A tyrosine in the loop at the target's C-terminus marked one edge of the binding site, which otherwise ran across helices bearing both acidic and nonpolar side chains. The target was a bacterial STAS/SEC14 domain-containing protein, and the binder was an 81-residue helical minibinder. Nothing was measured: the structures were predicted, and each swap's effect was judged from the computed interface.

Target: MSVIRVEAQLTPGQLLEAVAQLPRSELKRFAEKVLALVPRQDRGRLSRTESSLLKKINQGVPEDLQARFDALVAKRQIGDLAAAEHDELLSLTEQLEALDAKRVGYLAELARYRRTSLPDLMTELGIKQPPYA

Starting binder: MSEEEREKVAAGLERARELIKEIRERGILKSKLDDDTVAELIVKRIKDWMKKYGIDLDLSNPRIFDYAFSLLFDRFRVFLD

Predicted starting complex, target first:
């Protein structure tokens, strides 16, 4: 992949939109590099508590868990779901709902720490609605 | 349940009806249950989820409601079909 140098005036929002197009692994690596550009004393303002919460918020659900859920949903839709697989689907549903609740809990905790509202925090972090289907 | 909580649930239920009407019009939801019944079921599931995990969300706030709805509808809709 070639890289060219350009000079442009970009808002932080435009830069974020461009960075958001990166694959997830590249995005994580880019975020680490950006943080390294912040002077050490400014990074000290972001407490270990905030950093831990941000990390947990950004992890999302485990990909293997979501993939297994999706696979069982597909089997159910074509009538190919065994009784044991139905029990597994119910268990996965509860597990995913528990993880969703943890993420909401971390968001609420961070909002309290920053003394902001949950909706404002969600906007600041770029939290979007999960897609339907 | 307090009067304030009742009002927040009522607002959430109205928003749920709007979302479910849209989702059914788009062909995503094919359940034979009517939209009011589906709305009551999903709002009940959101409330049960909040109680189970100790979450306190303002369901009258559209941003918060839509987020919670989208999370739980994705998990729950397969059991409605």
């Amino acid at each position: 992949m070639s890289v060219i140098r350009v000079e442009a005036q970009l808002t932080p929002g435009q830069l974020l939109e461009a960075v958001a197009q990166l694959p997830r692994s590249e995005l994580k690596r880019f975020a680490e590099k950006v943080l390294a550009l912040v002077p050490r004393q400014d990074r000290g303002r972001l407490s270990r508590t905030e950093s831990s919460l941000l990390k947990k918020i950004n992890q999302g659900v485990p990909e293997d868990l979501q993939a297994r859920f999706d696979a069982l949903v597909a089997k159910r839709q074509i009538g190919d779901l065994a009784a044991a697989e139905h029990d597994e689907l119910l268990s996965l549903t509860e597990q995913l709902e528990a993880l969703d609740a943890k993420r909401v809990g971390y968001l609420a905790e961070l909002a309290r720490y920053r003394r902001t509202s949950l909706p404002d925090l969600m906007t600041e972090l770029g939290i979007k609605q999960p897609p339907y289907a | 349940m307090s009067e304030e909580e009742r009002e927040k649930v009522a607002a959430g239920l109205e928003r749920a009806r709007e979302l479910i009407k849209e989702i059914r019009e788009r062909g995503i939801l094919k359940s034979k249950l009517d939209d009011d019944t589906v709305a009551e079921l999903i709002v009940k599931r959101i409330k049960d989820w909040m109680k189970k995990y100790g979450i306190d969300l303002d369901l009258s706030n559209p941003r918060i409601f839509d987020y919670a709805f989208s999370l739980l509808f994705d998990r729950f809709r397969v059991f409605l079909d």

Each design was built on, and compared with, the best so far, called the template. All swaps were in the binder, and residues numbered above 81 always belong to the target.

The first design, W49S with D66Y, was predicted to weaken binding greatly. Trp49, on the binder's second helix, had covered the target's Glu97, Asp100, Ala101 and Val104, whereas serine kept only a hydrogen bond to Glu97. The binder's new Tyr66 reached Pro130. Losing the broad indole surface was the likelier cause, though the swaps were not separated.

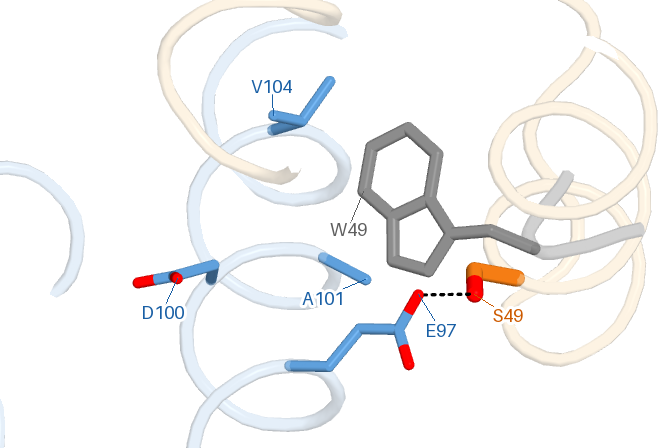
W49S beside the target's Glu97, Asp100, Ala101 and Val104, with the old side chain gray, the new one orange and target residues blue. Here and below, any dashes link polar atoms that lie close in one sampled model; the text goes by what most predictions agree on, which may be fewer bonds.

F73R with D81T underperformed in silico. On the binder's third helix, arginine kept phenylalanine's contact with Tyr132, added Pro130 and hydrogen-bonded to the Pro131 backbone. The terminal Thr81 only grazed the target. The added contacts may not have repaid the loss of an aromatic ring.

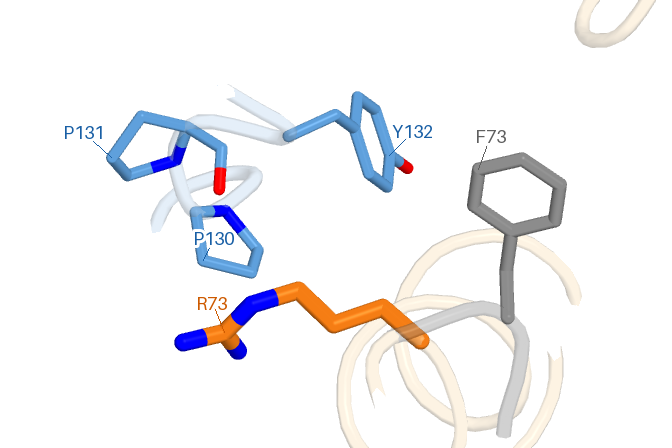
F73R near the target's Pro130, Pro131 and Tyr132, with the old binder laid onto the new pose.

F69I with V78L was predicted to impair binding. The binder's Ile69 still met Tyr132. In its tail, Leu78 kept the backbone hydrogen bond to the target's Arg76 but left the target's Val73 for Arg76 and Leu89. The longer side chain may have fitted less comfortably there.

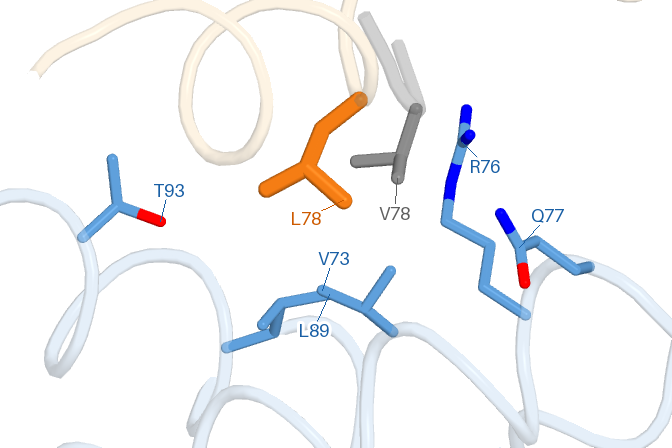
V78L among the target's Val73, Arg76, Gln77, Leu89 and Thr93.

I23V with Y67H left predicted binding about the same. Val23, on the binder's first helix, still touched Tyr132. His67, on the third, stayed against Met122 and Pro130 while giving up Ile127 and the hydrogen bond to Arg103, suggesting that a smaller ring could do much of tyrosine's job.

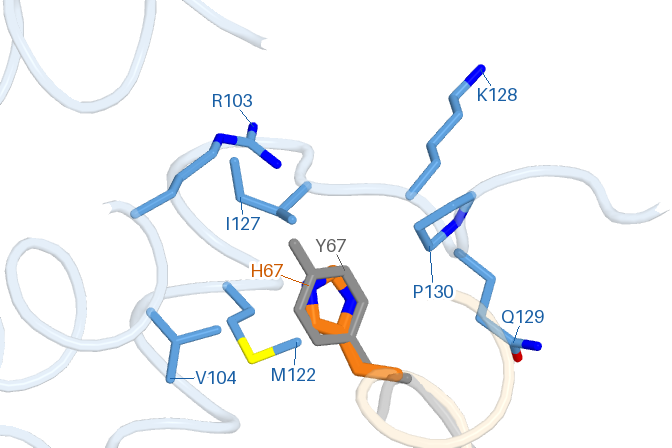
Y67H with the target's Arg103, Met122, Ile127 and Pro130.

F76Y with V78A was predicted to strengthen binding. The binder's Phe76 had made no lasting contact, but tyrosine lay against Thr93 and Glu97 and hydrogen-bonded to the latter, a natural pairing of hydroxyl and carboxylate. Ala78 preserved valine's contact with the target's Val73 and its backbone bond to the target's Arg76. Neither swap could be credited alone, and both entered the template.

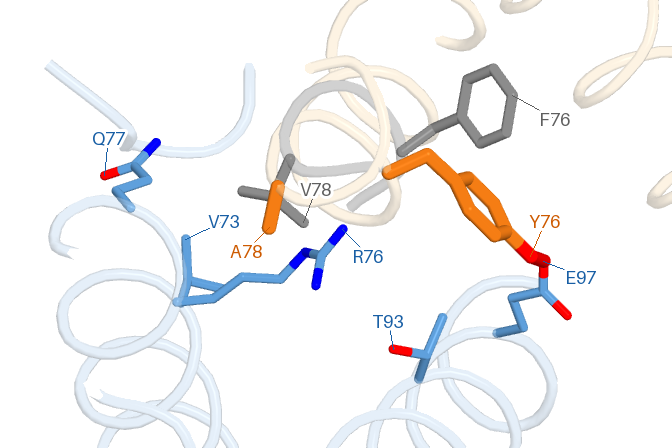
V78A and F76Y with the target's Val73, Arg76, Thr93 and Glu97.

F73W outperformed the new template in silico. Tryptophan met Tyr132 as phenylalanine had, presumably offering it a wider aromatic face. Nearby, the binder's Asp74 gained a hydrogen bond to the target's Gln66, and the binder's Arg77 formed a salt bridge with the target's Asp70. This swap was also carried forward.

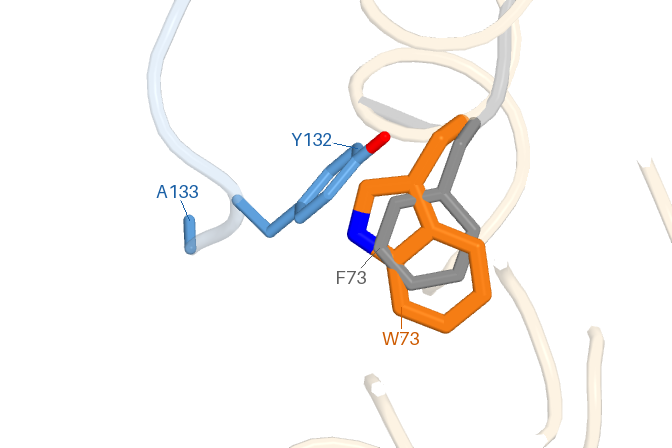
F73W beside the target's Tyr132 and Ala133.

The design with I23W and Y67W was expected to be a weaker binder. Trp23 lost isoleucine's contact with Tyr132. Trp67 retained Met122 but traded Arg103, Ile127 and Pro130 for Val104 and Gln129. Either indole may have been too bulky to sit where its predecessor had.

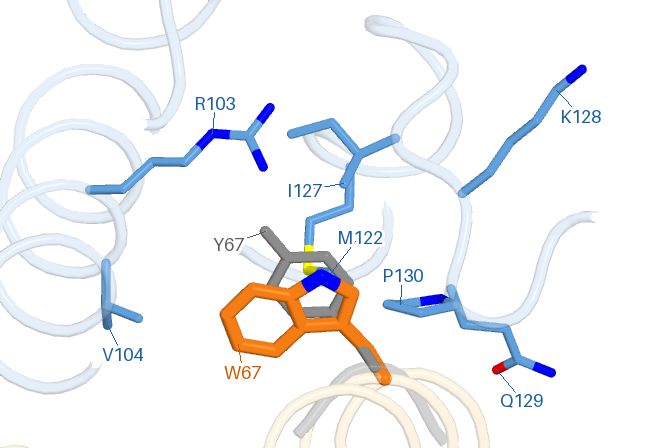
Y67W amid the target's Arg103, Val104, Met122, Ile127, Gln129 and Pro130.

R77M with D81E was predicted to destabilize the complex severely. The binder's Arg77 had bridged to the target's Asp70 and leaned against its Val73 and Ala133, and methionine did none of this. Glu81 kept aspartate's salt bridge to the target's Arg76, making the lost arginine the stronger suspect.

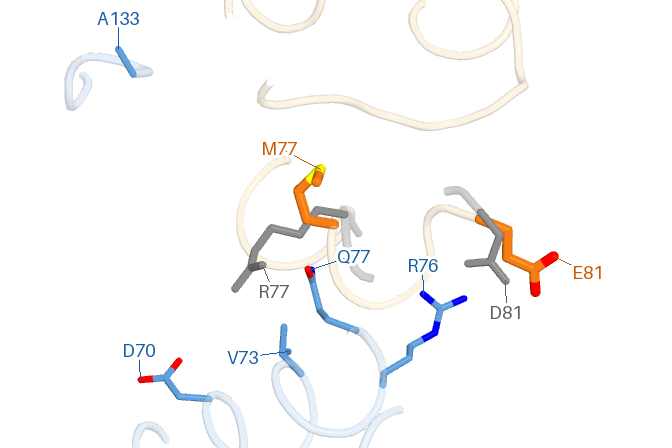
R77M and D81E near the target's Asp70, Val73, Arg76 and Ala133.

For S70W with R75N, the prediction was much weaker binding. On the binder's third helix, Trp70 spread over Gln129, Pro130 and Tyr132, where serine had touched only the proline. Arg75 had formed a salt bridge with Asp100 and a hydrogen bond to the target's Gln66. The shorter, neutral asparagine managed just a hydrogen bond to Asp100 and contact with Leu96. Lost charge pairing, crowding by tryptophan or both could have been responsible.

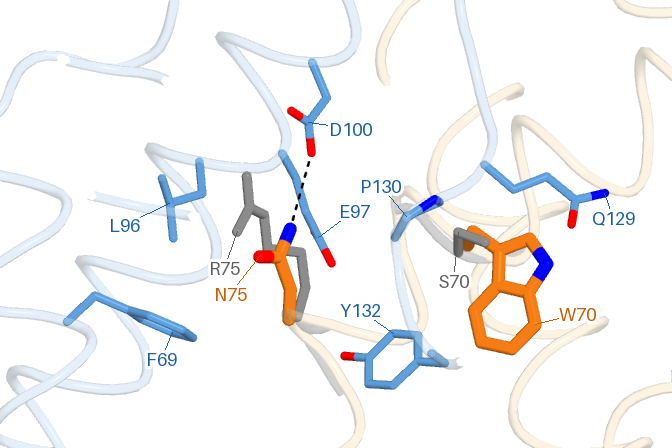
R75N and S70W with the target's Leu96, Glu97, Asp100, Pro130 and Tyr132.

D74E with R77Q was predicted to weaken binding. The binder's Glu74 behaved like the aspartate, bonding to the target's Gln66 while sitting near the like charge of the target's Asp70. Gln77 lost all of arginine's contacts, so a neutral polar side chain seemed no substitute either.

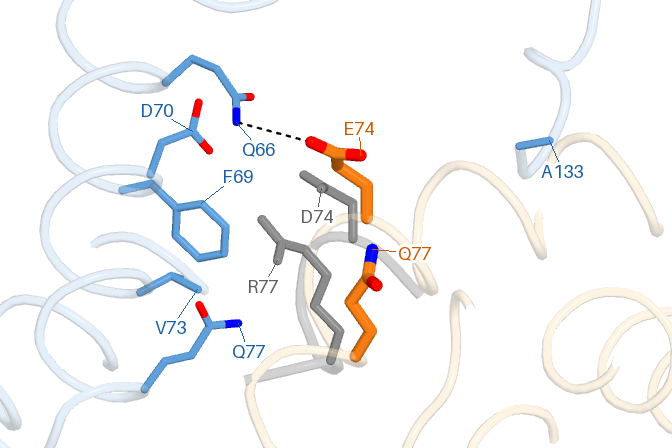
D74E and R77Q near the target's Gln66, Asp70, Val73 and Ala133.

E7R with D74Q made no clear difference in silico. Binder position 7 stayed away from the interface. Gln74 removed the repulsion with the target's Asp70 and touched Pro130, but the bond to the target's Gln66 disappeared, as did the salt bridge from the binder's Arg77. Gains and losses may have cancelled.

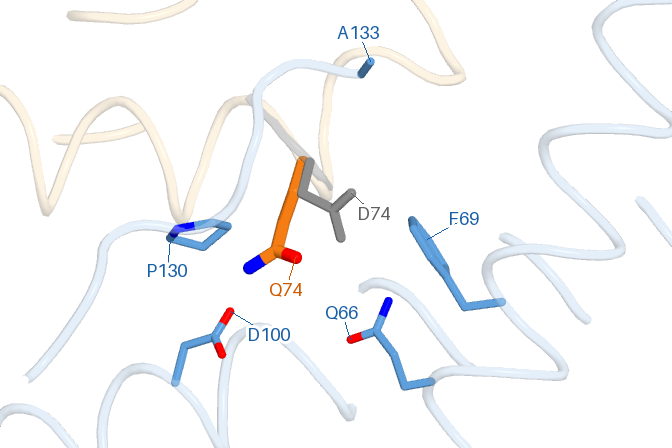
D74Q with the target's Gln66, Phe69, Asp100 and Pro130.

T37E was predicted to leave binding essentially unchanged. Neither threonine nor glutamate engaged the target from this spot on the binder's second helix, so the added charge had no evident partner.

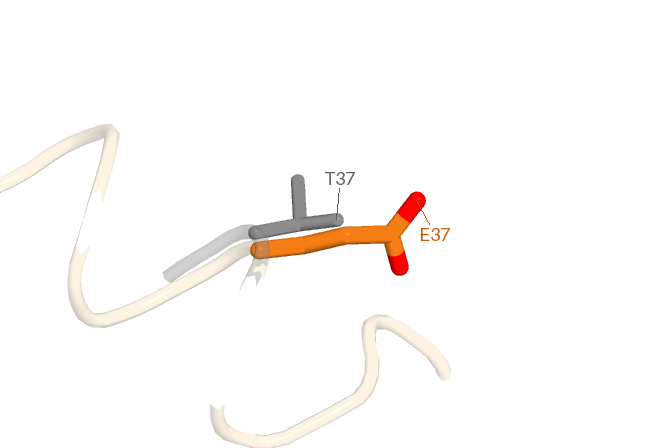
T37E, with no target residue close enough to be drawn.

S70T with R75F underperformed the template in silico. The binder's Thr70 rested against Pro130 just as serine had. Phe75 only brushed Thr93 and Glu97, giving up arginine's links to the target's Asp100 and Gln66. A nonpolar ring apparently suited this acidic patch poorly.

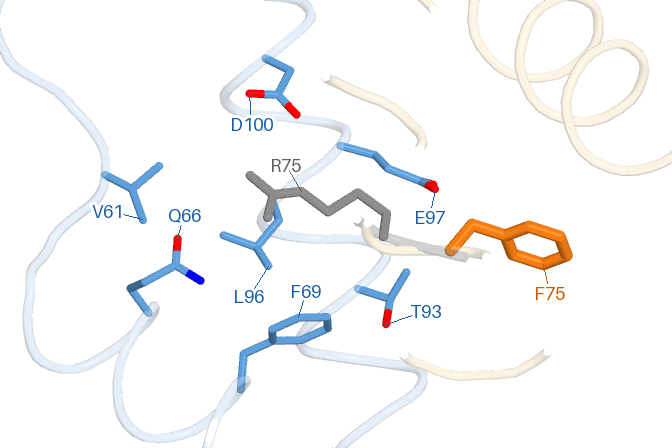
R75F among the target's Gln66, Thr93, Leu96, Glu97 and Asp100.

D66E with Y67L was predicted to impair binding. The binder's Glu66 made fuller contact with Gln129, but Leu67 retained only Met122 from tyrosine's partners. Histidine had been tolerated here and had kept Pro130, while leucine and tryptophan both lost it, hinting that a modest ring reaching the proline mattered.

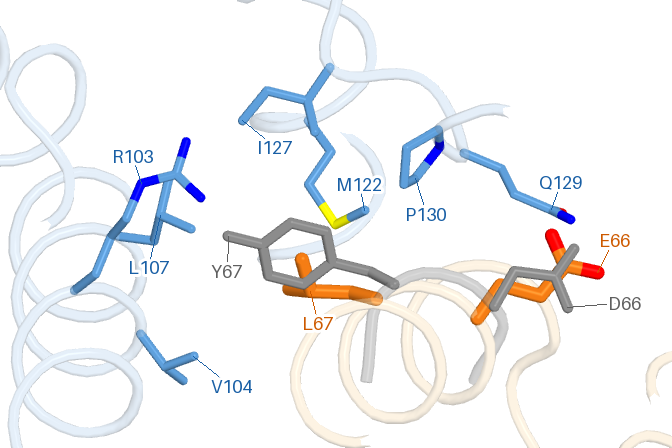
Y67L and D66E with the target's Arg103, Met122, Ile127, Gln129 and Pro130.

Y53K was predicted to destabilize the complex. On the binder's second helix, lysine kept contact with Ala98 and Ala101 and gained a salt bridge to Glu94, but left Glu97. A flat ring probably covered this alanine-rich surface better than a flexible charged chain.

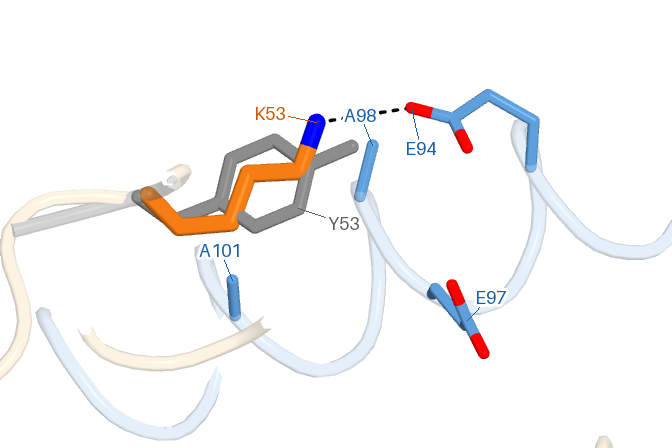
Y53K facing the target's Glu94, Glu97, Ala98 and Ala101.

R63N with L72M performed about as well as the template in silico. The binder's Arg63 had lain against Pro119 and Met122 and bonded to the Ile127 backbone, whereas asparagine merely skimmed Thr123. Met72 loosened leucine's contact with Glu97. These third-helix contacts seemed dispensable, although a new hydrogen bond from the binder's Ser70 to Tyr132 may have compensated.

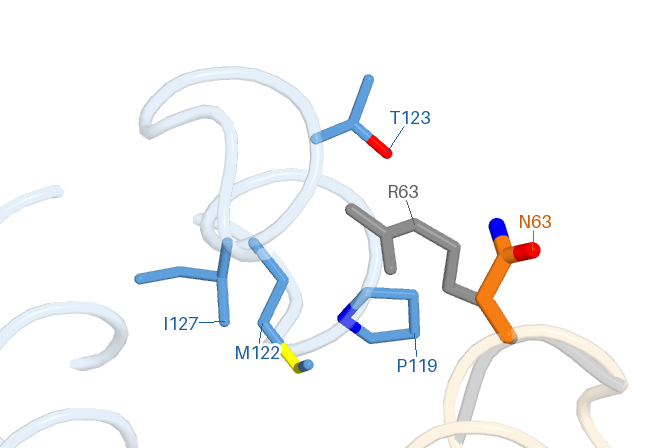
R63N near the target's Pro119, Met122, Thr123 and Ile127.

I23L had no appreciable effect on predicted binding. Leucine touched Tyr132 as isoleucine and valine had, suggesting that this binder position accepted various aliphatic side chains of moderate size.

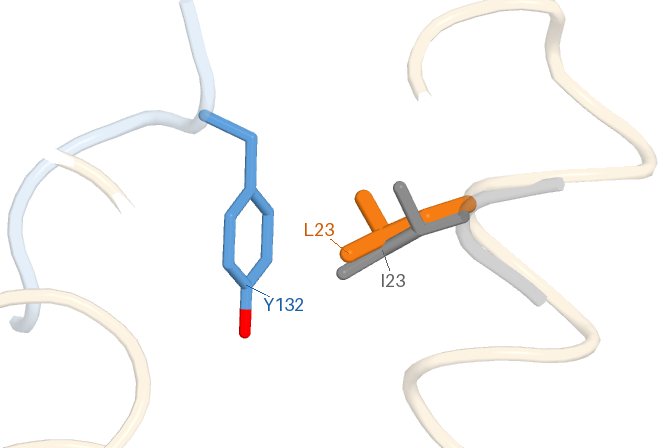
I23L beside the target's Tyr132.

W73V with R77I was expected to give a far weaker binder. The binder's Val73 still reached Tyr132, though with a much smaller surface, and Ile77 lost the target's Asp70, Val73 and Ala133. Both the aromatic face and the arginine were gone, and their shares of the loss could not be separated.

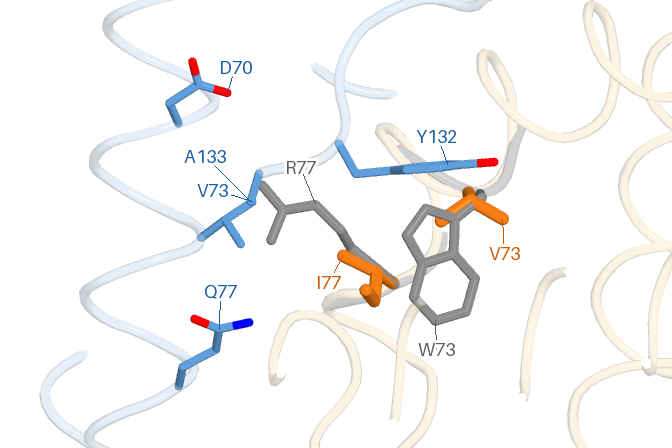
R77I and W73V with the target's Asp70, Val73, Tyr132 and Ala133.

I28V was predicted to weaken binding. In the loop after the binder's first helix, isoleucine had only grazed Tyr132 and Ala133, while valine settled against Ala133. The binder's Arg77 lost its salt bridge, but that had also happened without penalty in the design with D74Q, so the contacts did not clearly explain the result.

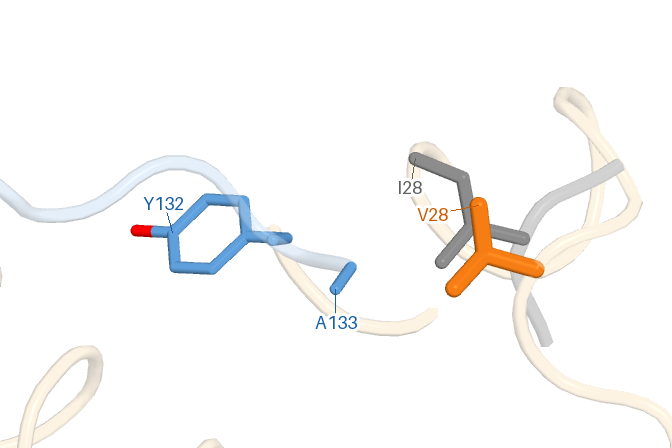
I28V near the target's Tyr132 and Ala133.

The best design was the template carrying F73W, F76Y and V78A. Its interface was confidently modelled, and it was expected to be a far stronger binder than the start. The contacts first seen for the binder's Tyr76 were not evident in this final model, leaving that residue's role uncertain.

Final binder: MSEEEREKVAAGLERARELIKEIRERGILKSKLDDDTVAELIVKRIKDWMKKYGIDLDLSNPRIFDYAFSLLWDRYRAFLD

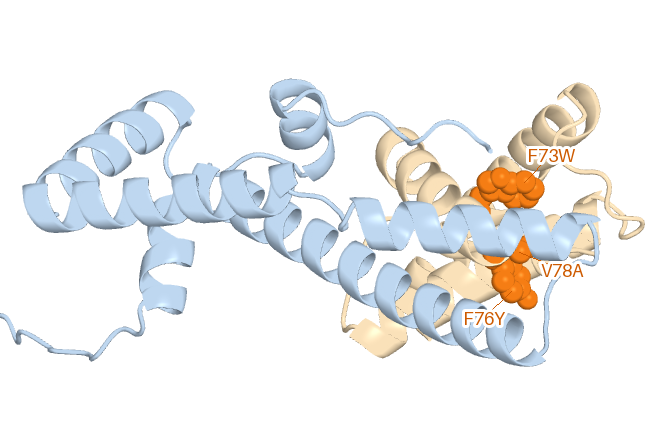
The final complex, with the target pale blue, the binder pale orange and side chains that differ from the start as orange spheres.

The predictions favored aromatic cover and well-placed positive charge. The clearest evidence, from single swaps, supported tryptophan at binder position 73 against the target's Tyr132 and tyrosine at 53 over Ala98 and Ala101. Paired swaps pointed to the binder's Trp49 across the Glu97 to Val104 surface, Arg75 at Asp100, and Arg77 beside the target's Asp70 and Val73. They also favored tyrosine or histidine at binder position 67, against Met122 and Pro130, and tyrosine at 76 together with alanine at 78.

Binder position 23 tolerated moderate aliphatic residues, 28 preferred isoleucine to valine, and 7, 37, 63, 72 and 74 accepted the changes made in designs with unchanged predicted binding. The predictions argued against shrinking the main aromatics, neutralizing Arg75 or Arg77 and, less certainly, forcing tryptophan into positions 23, 67 or 70. A new contact, even a salt bridge, did not by itself mean stronger predicted binding.